A binder for this ASCH domain-containing protein from Thermoactinomycetaceae faces a problem of mixed chemistry. The site is largely helical, with hydrophobic side chains lying among charged and polar ones. Covering a hydrophobic group is generally favorable, but covering a polar one strips away water whose hydrogen bonds then need replacing.

The target sequence is: MKQSTRFDEKEYILISLKPQFYELIMAGKKKHEFRNRFPNKKINAFIYVTKPIGAIKALLELDEPIWEPKDLVGHEGVGVQEFIHGQKPGRMALPIKNIHPLKKEVDLTILKNEFNTSAPQSYIYLHKKPELLNYLLSLV

The starting binder is a nanobody of 116 residues: EVKLVESGGGLVQPGGSLRLSCAASGSSIRAFIMGWYRQTPGKQRDLVADITVLGDTDYGDSVKGRFTISRDNTKNTVYLQMNSLKPEDTAVYYCYGRLVIGTEYWGQGTQVTVSS

Co-folded model of the target and the binder:
Amino acid sequence: MKQSTRFDEKEYILISLKPQFYELIMAGKKKHEFRNRFPNKKINAFIYVTKPIGAIKALLELDEPIWEPKDLVGHEGVGVQEFIHGQKPGRMALPIKNIHPLKKEVDLTILKNEFNTSAPQSYIYLHKKPELLNYLLSLV
Amino acid sequence: EVKLVESGGGLVQPGGSLRLSCAASGSSIRAFIMGWYRQTPGKQRDLVADITVLGDTDYGDSVKGRFTISRDNTKNTVYLQMNSLKPEDTAVYYCYGRLVIGTEYWGQGTQVTVSS
């Protein structure tokens, strides 16, 4: 099955993002996500965009974290210069490789009522929620 | 493990109608692509209809305009409304369900016979 082979060897998480940063990503102005705690590997992240949007809107393919400020020199986008100049010590930079808007957003009511899942405070591994993961993948 | 059980098959005259049901148990069908295949003796199974998670439908060319697939996620059930039946529609009809990651599930089949 072509679809299942494409997705079944990848790690998936659910993370939250404020609407303004989501909009910057979709406009191509924000090319890296910056986190203090995150899996140290390539990750596919479904994005819950916080209120007032309150819905999962996209899947981001994130590359391996960049830890050293020097390794972001010459890159562009929101947050890059702050990372290079150490203004947020201990942060890793997560390159955004691909953006996949969902065919239909998944609001918080569906997430809570149908999948028994709250908006994440950090990140949630979706392999622990296989019905939700399959539902989200069907919308990519 | 998901189990799919078809019902509603039987004998019907040409031009008649039948409604097949596929009741699922073991998991919600909300995340599944659901569908119907049919098989005549000595042939491979042919797609009749499928319906995506979002309700988008696809039909085999020979049944377009006559058959309608639908799903009711609250009843965990998929339906096939078959109108204007022809002798060529005689087959065993199988319900199936498919996940993006994982396996396919198939029912045991229900016989539909269209004959005078």
């Amino acid at each position: 099955m072509k679809q299942s082979t494409r997705f079944d060897e990848k790690e998936y998480i659910l993370i939250s993002l404020k609407p303004q940063f989501y909009e910057l990503i979709m406009a191509g102005k924000k090319k890296h996500e910056f986190r203090n705690r995150f899996p140290n590997k390539k990750i596919n992240a479904f994005i819950y965009v916080t209120k007032p949007i309150g819905a999962i809107k996209a899947l981001l393919e994130l590359d391996e974290p960049i830890w050293e400020p020097k390794d972001l020199v010459g890159h562009e986008g929101v947050g890059v210069q702050e990372f290079i100049h150490g203004q947020k010590p201990g942060r890793m930079a997560l390159p955004i490789k691909n953006i996949h808007p969902l065919k239909k957003e998944v609001d918080l009511t569906i997430l809570k009522n149908e999948f028994n899942t709250s908006a994440p405070q950090s990140y949630i591994y979706l392999h622990k929620k296989p019905e939700l993961l399959n539902y989200l993948l069907s919308l990519v | 493990e998901v189990k799919l059980v078809e019902s509603g098959g039987g004998l019907v005259q040409p031009g008649g109608s039948l409604r097949l049901s596929c009741a699922a148990s073991g998991s919600s069908i909300r995340a599944f692509i659901m569908g119907w295949y049919r098989q005549t003796p000595g042939k491979q199974r042919d797609l009749v209809a499928d319906i995506t998670v979002l309700g988008d439908t696809d039909y085999g060319d020979s049944v377009k305009g006559r058959f309608t697939i639908s799903r009711d996620n609250t009843k965990n059930t998929v339906y096939l409304q078959m109108n204007s039946l022809k002798p060529e529609d005689t087959a065993v009809y199988y319900c199936y369900g498919r996940l993006v990651i994982g396996t396919e599930y198939w029912g045991q089949g229900t016989q539909v016979t269209v004959s005078s």

Every structure and binding verdict here comes from prediction, not measurement. Residues are numbered sequentially along each chain, without an antibody numbering scheme. Each step makes substitutions in the reference, meaning the best design so far, and is judged against it. The first reference is the starting nanobody, which cannot be placed on the target with confidence.

## Step 1: L54M+I101V

L54M+I101V seems to diminish predicted affinity. In the binder's CDR2 loop, leucine becomes the more flexible methionine, while in CDR3 the change from isoleucine to valine removes one carbon. Neither design has a reliable pose, so contacts cannot explain the result. The starting design remains the reference.

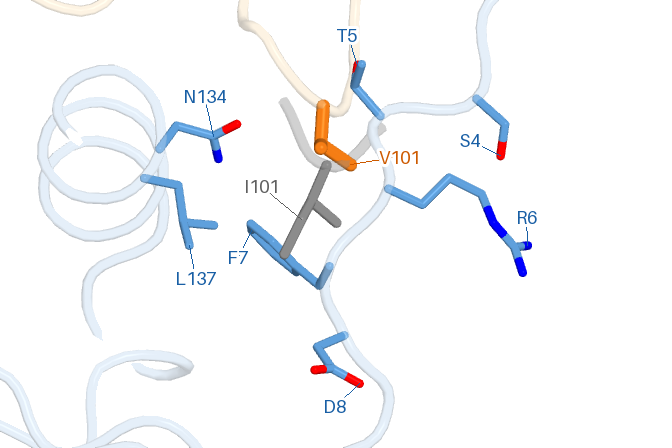
I101V near target F7, N134 and L137, with the old side chain gray, the new one orange and target residues blue. Dashes in these pictures mark polar contacts in a single prediction; only those that persist from model to model count as bonds in the text.

## Step 2: L54Y+I101V

The prediction for L54Y+I101V amounts to a setback. Position 54 now carries an aromatic ring, and the placement is still uncertain. The valine shared with step 1 is a possible cause, but it is not tested alone. Both substitutions are dropped.

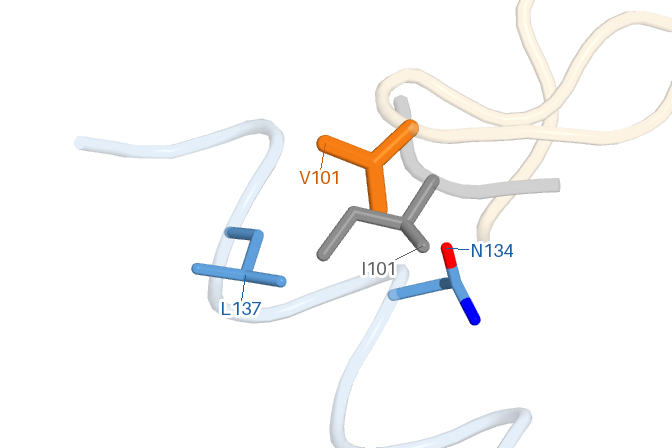
I101V near target N134 and L137, with the old binder laid onto the new pose.

## Step 3: R30K+D56E

Incorporating R30K+D56E is predicted to boost affinity. Both substitutions preserve charge, yet a credible pose now emerges. K30 in CDR1 forms salt bridges with target E114 and E131, donates a hydrogen bond to the E114 backbone, and rests against F115 and E131. Lysine suits such a spot, with an amine for the acids and a hydrocarbon stem for the ring.

E56 in CDR2 only grazes target K103. This suggests that K30 matters more, although the step does not separate the two. The pair is carried forward in the new reference.

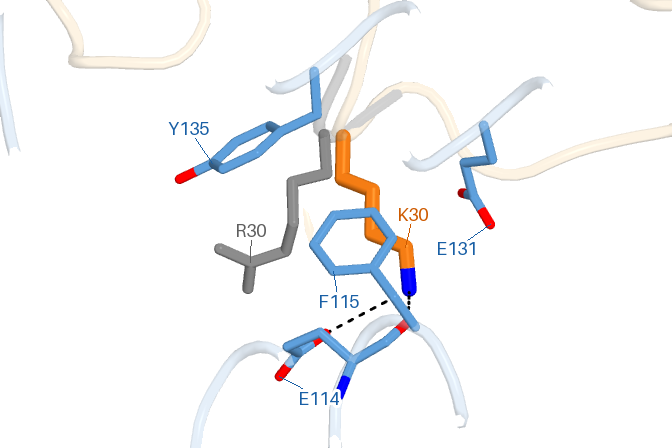
R30K beside target E114, F115, E131 and Y135.

## Step 4: T103G

If T103G is introduced, binding is expected to improve. This CDR3 position makes no lasting contact with the target as either threonine or glycine, and elsewhere binder W106 loses its contact with target M1. The contacts therefore do not explain the gain, though glycine may let the loop bend more comfortably. G103 joins the reference.

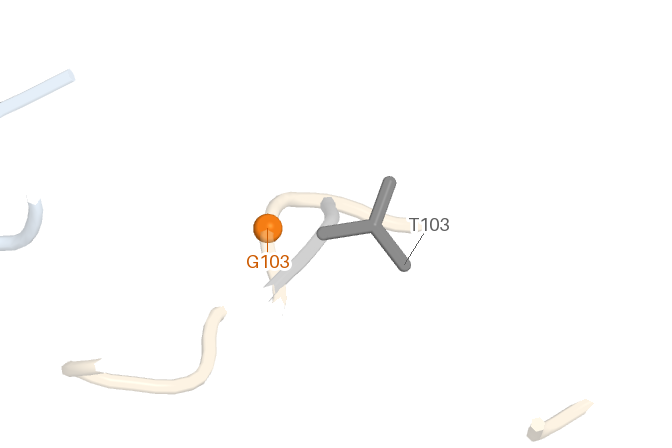
T103G, with no target residue near enough to be drawn.

## Step 5: L54I+Y96S

The binder bearing L54I+Y96S is modelled to engage the target more tightly than the reference does. Like the leucine before it, I54 lies against target K104 and L139, and its neighbor V53 now reaches L139 too. Position 96 in CDR3 has no steady partner on the target before or after.

Moving the side-chain branch closer to the backbone may help CDR2 settle, but an indirect effect of S96 is also possible. Both are kept.

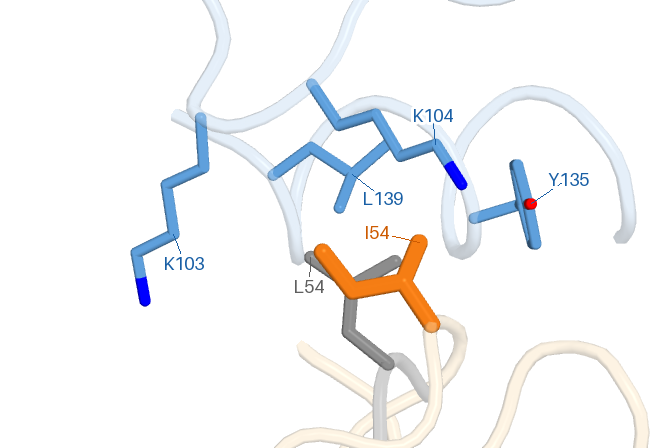
L54I beside target K103, K104, Y135 and L139.

## Step 6: V100P+I101K

With V100P+I101K applied, predicted binding is greatly reduced. In the reference, these CDR3 residues both touch target F7 and L137 and form backbone hydrogen bonds to N134, with V100 also meeting target Q3 and S138. Proline, which has no backbone NH, loses the hydrogen bond at position 100 along with the Q3 and F7 contacts.

K101 keeps its backbone bond, gains a salt bridge to target D8 and lies against Y12, L133 and L137, but it too leaves F7. Binder A31 also loses touch with target N134. The new charge pair apparently cannot repay these losses, and the reference stands.

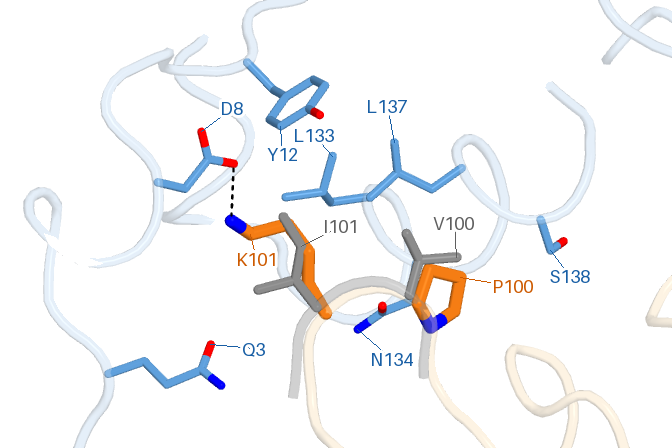
V100P+I101K among target Q3, D8, Y12, L133, N134, L137 and S138.

## Step 7: V53P+E104V

V53P+E104V appears to lower computed affinity. V53 in CDR2 contacts target Y135, S138 and L139, whereas proline keeps only the first two. Position 104 in CDR3 makes no stable contact in either form. Losing L139 is a plausible cost, though E104V may contribute, and a new salt bridge from binder E56 to target K103 does not rescue the design. Neither substitution is retained.

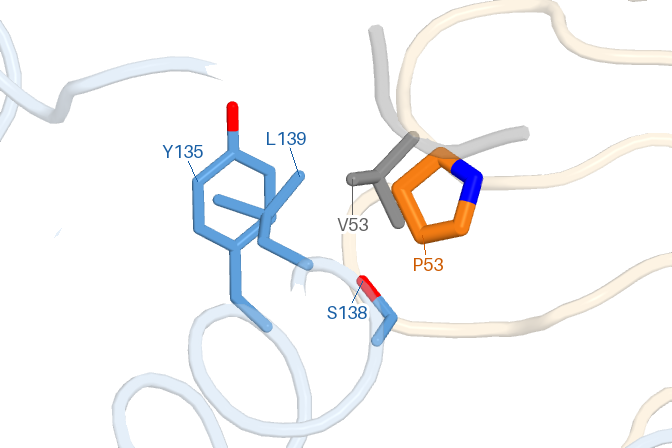
V53P beside target Y135, S138 and L139.

## Step 8: A31G+I54F

In summary, A31G+I54F is a large predicted setback. The variant can no longer be placed reliably. In the reference, A31 in CDR1 nestles against target E131, N134 and Y135. Glycine removes its methyl group and loosens the backbone, while phenylalanine at position 54 may be too bulky beside target K104 and L139. Either could be responsible, and both are discarded.

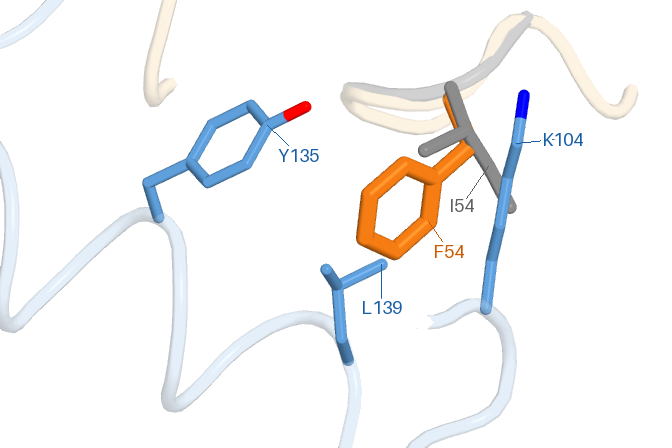
I54F near target K104, Y135 and L139, with the variant laid onto the earlier design's pose.

## Step 9: A31N+V53F

Incorporating A31N+V53F is expected to reduce affinity sharply. Again no trustworthy pose remains. Binder A31 and V53 both touch target Y135 in the reference, and both grow larger here. Crowding against that helix is a reasonable inference, but the blame cannot be divided between them. The reference is unchanged.

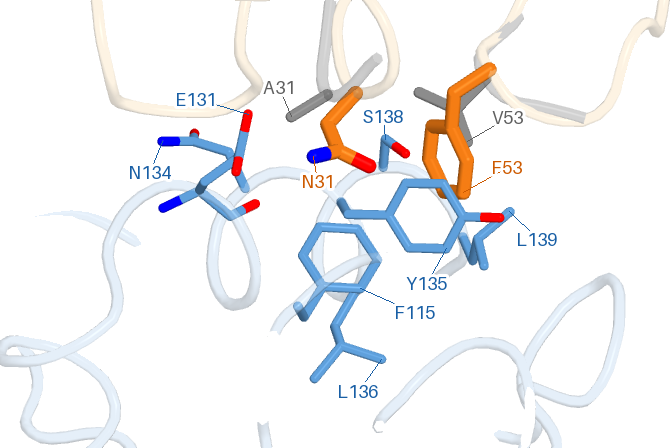
A31N+V53F near target E131, N134, Y135, S138 and L139, with the variant laid onto the earlier design's pose.

## Step 10: V100L

If V100L is introduced, binding is predicted to weaken greatly. Leucine retains the contacts with target F7, L137 and S138 and the backbone bond to N134, and it adds a backbone bond to T5. Binder E56 gains a salt bridge to target K103, and binder I101 reaches target L133. Against this, position 100 loses target Q3, and binder A31 loses target N134.

These contacts do not readily explain so large a drop. Valine's compact shape, branched next to the backbone, may seat the loop in a way that leucine cannot. V100 stays.

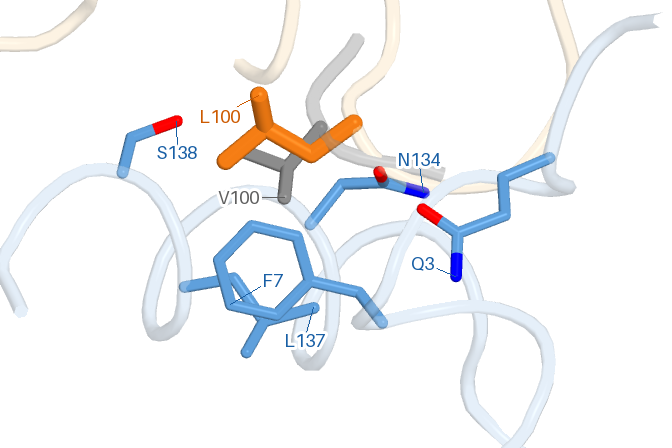
V100L among target Q3, F7, N134, L137 and S138.

## Step 11: E104W

The binder bearing E104W is predicted to engage the target about as tightly as the reference does. Neither glutamate nor tryptophan holds a contact with the target, which probably explains why so great a change in size and charge matters so little. The reference keeps E104.

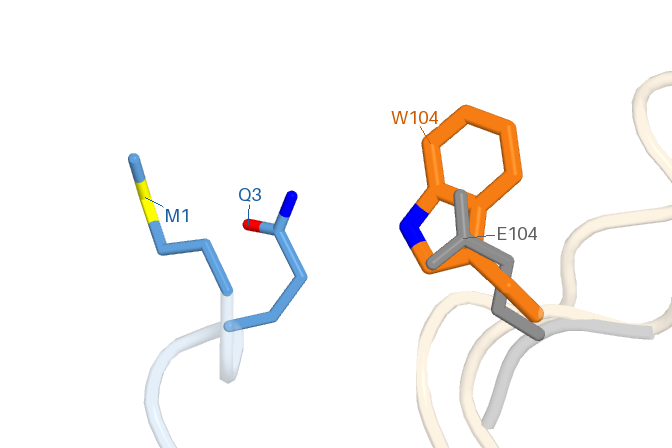
E104W with target M1 and Q3.

## Step 12: S28N+I101Y

With S28N+I101Y applied, computed binding is much reduced. Position 28 in CDR1 only brushes target E131 as either residue. Y101 preserves the contacts with target F7, L137 and N134 and adds packing and a hydrogen bond to Y12, but the pose shifts. The binder may have to move to accommodate the ring, although S28N cannot be ruled out. The pair is dropped.

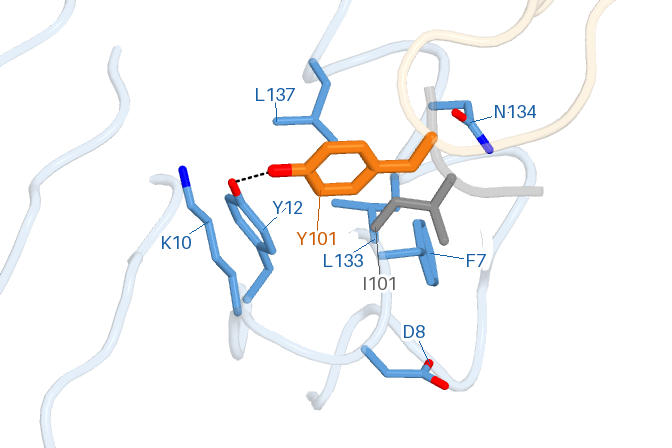
I101Y among target F7, Y12, L133, N134 and L137.

## Step 13: A31L+E104D

A31L+E104D seems to diminish predicted affinity severely. The pose becomes uncertain, so only the old contacts offer guidance. Since position 104 tolerates tryptophan, suspicion falls on fitting leucine where alanine meets target E131, N134 and Y135, though A31L is not tested alone. The reference holds.

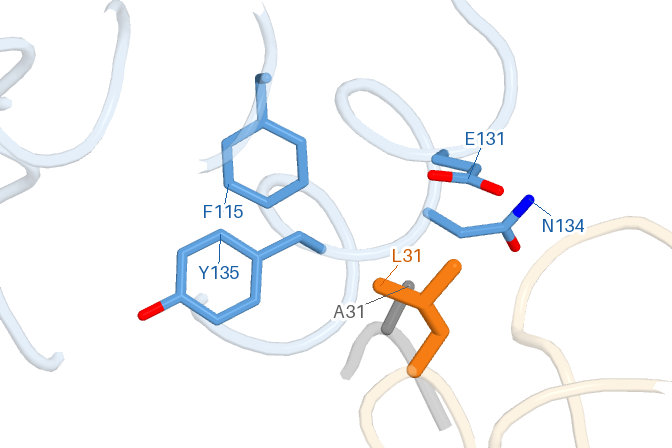
A31L near target F115, E131, N134 and Y135.

## Step 14: I101T

The computed verdict on I101T is a setback. Threonine keeps the backbone bond to target N134 and adds another hydrogen bond and packing there, but it gives up F7 and L137. This single substitution suggests that covering those hydrophobic residues is worth more than an extra polar contact. I101 is retained.

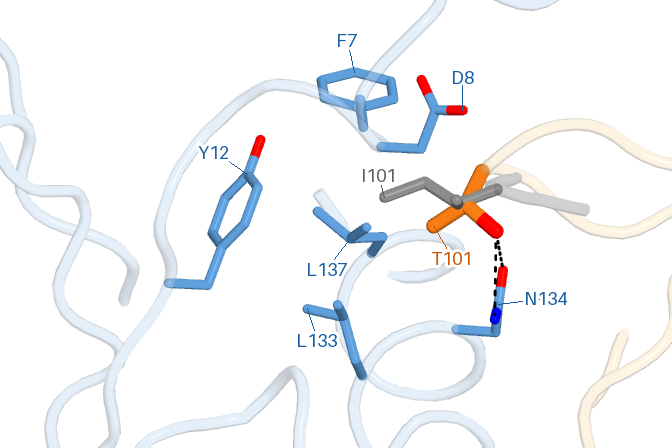
I101T near target F7, N134 and L137.

## Step 15: S28Y+I101V

Incorporating S28Y+I101V is predicted to reduce affinity. Tyrosine at position 28, like serine, scarcely meets target E131. V101 keeps target L137 and the backbone bond to N134 but no longer reaches F7. That loss echoes the threonine result and is the likelier cause, although a role for Y28 remains possible. Neither substitution is adopted.

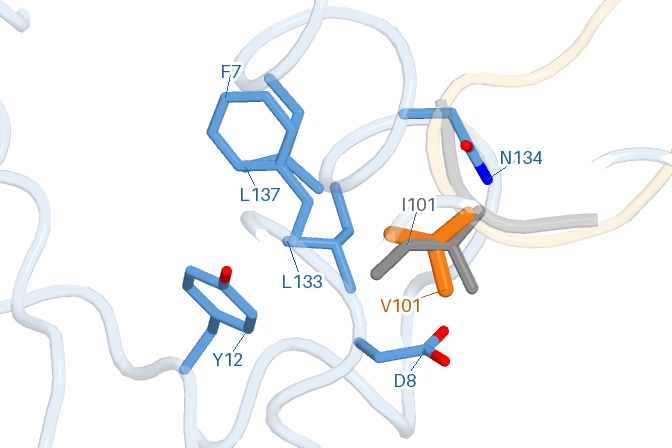
I101V near target F7, Y12, N134 and L137.

## Step 16: L99S

If L99S is introduced, binding is expected to weaken drastically. L99 in CDR3 leans on target N134, and with serine the binder has no dependable placement. Leucine may shield the neighboring backbone hydrogen bonds from water or support the loop's shape, and a small polar side chain would do either poorly. L99 stays.

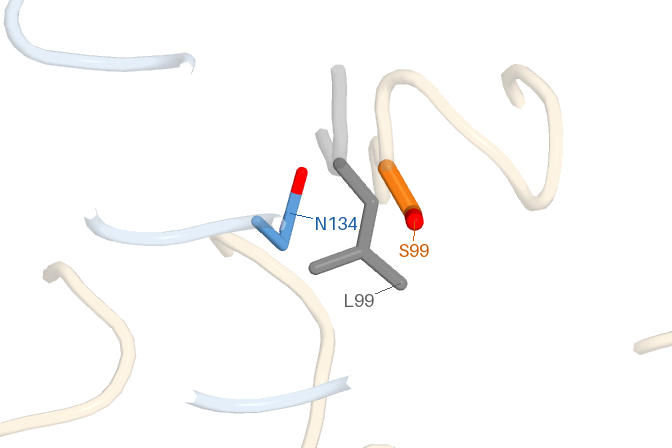
L99S beside target N134.

## Step 17: A31D+I54V

The binder bearing A31D+I54V is modelled to engage the target far less tightly than the reference does. No convincing pose survives. Aspartate would put a negative charge beside target E131, in the space that alanine's methyl group occupies, while valine shortens the side chain that meets target K104 and L139. Both may contribute, and neither is kept.

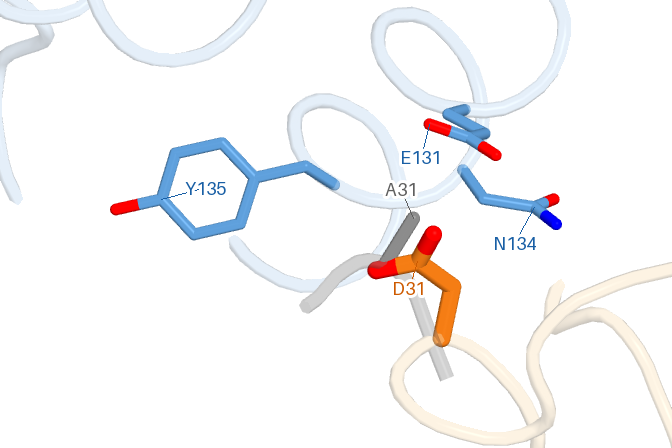
A31D near target E131, N134 and Y135.

## What the target asks of a binder

The best design is the reference from step 5, carrying R30K+L54I+D56E+Y96S+T103G. Its predicted binding is far better than that of the start, and its modelled interface is moderately confident.

Its sequence is: EVKLVESGGGLVQPGGSLRLSCAASGSSIKAFIMGWYRQTPGKQRDLVADITVIGETDYGDSVKGRFTISRDNTKNTVYLQMNSLKPEDTAVYYCSGRLVIGGEYWGQGTQVTVSS

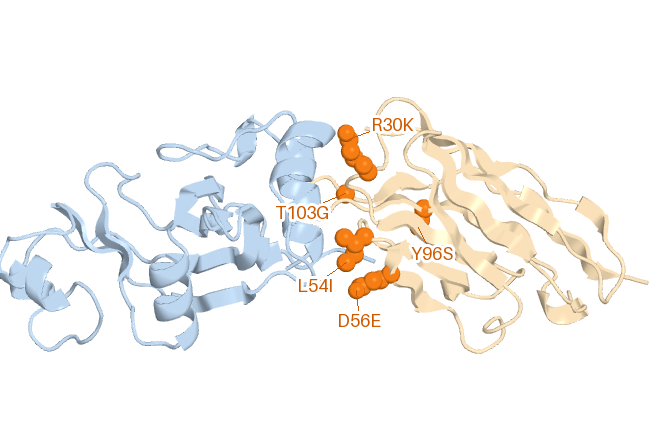
The whole final complex, with the target pale blue, the binder pale orange and the side chains that differ from the start as orange spheres.

The predictions favor a binder whose three CDR loops close around the target helix running from E131 to L139. In CDR1, they favor lysine at position 30 between target E114 and E131, and alanine at position 31, with I33 resting on target S138. Every design that replaces A31 loses its pose, although each also carries a second substitution. In CDR2, the branched aliphatic V53 and I54 together cover target Y135, S138, L139 and K104.

In CDR3, the preference is for hydrophobic side chains of particular shapes. L99 lies on target N134, while V100 and I101 cover target F7 and L137 and bond to N134 through their backbones. Glycine is favored at position 103 despite having no steady contact.

The predictions argue against resizing positions 31, 100 and 101, against polar residues at 99 and 101, and more tentatively against proline at 53 or 100 and aromatic rings at 53 or 54. At this site, an added hydrogen bond or salt bridge is not expected to make up for disturbing the close hydrophobic fit.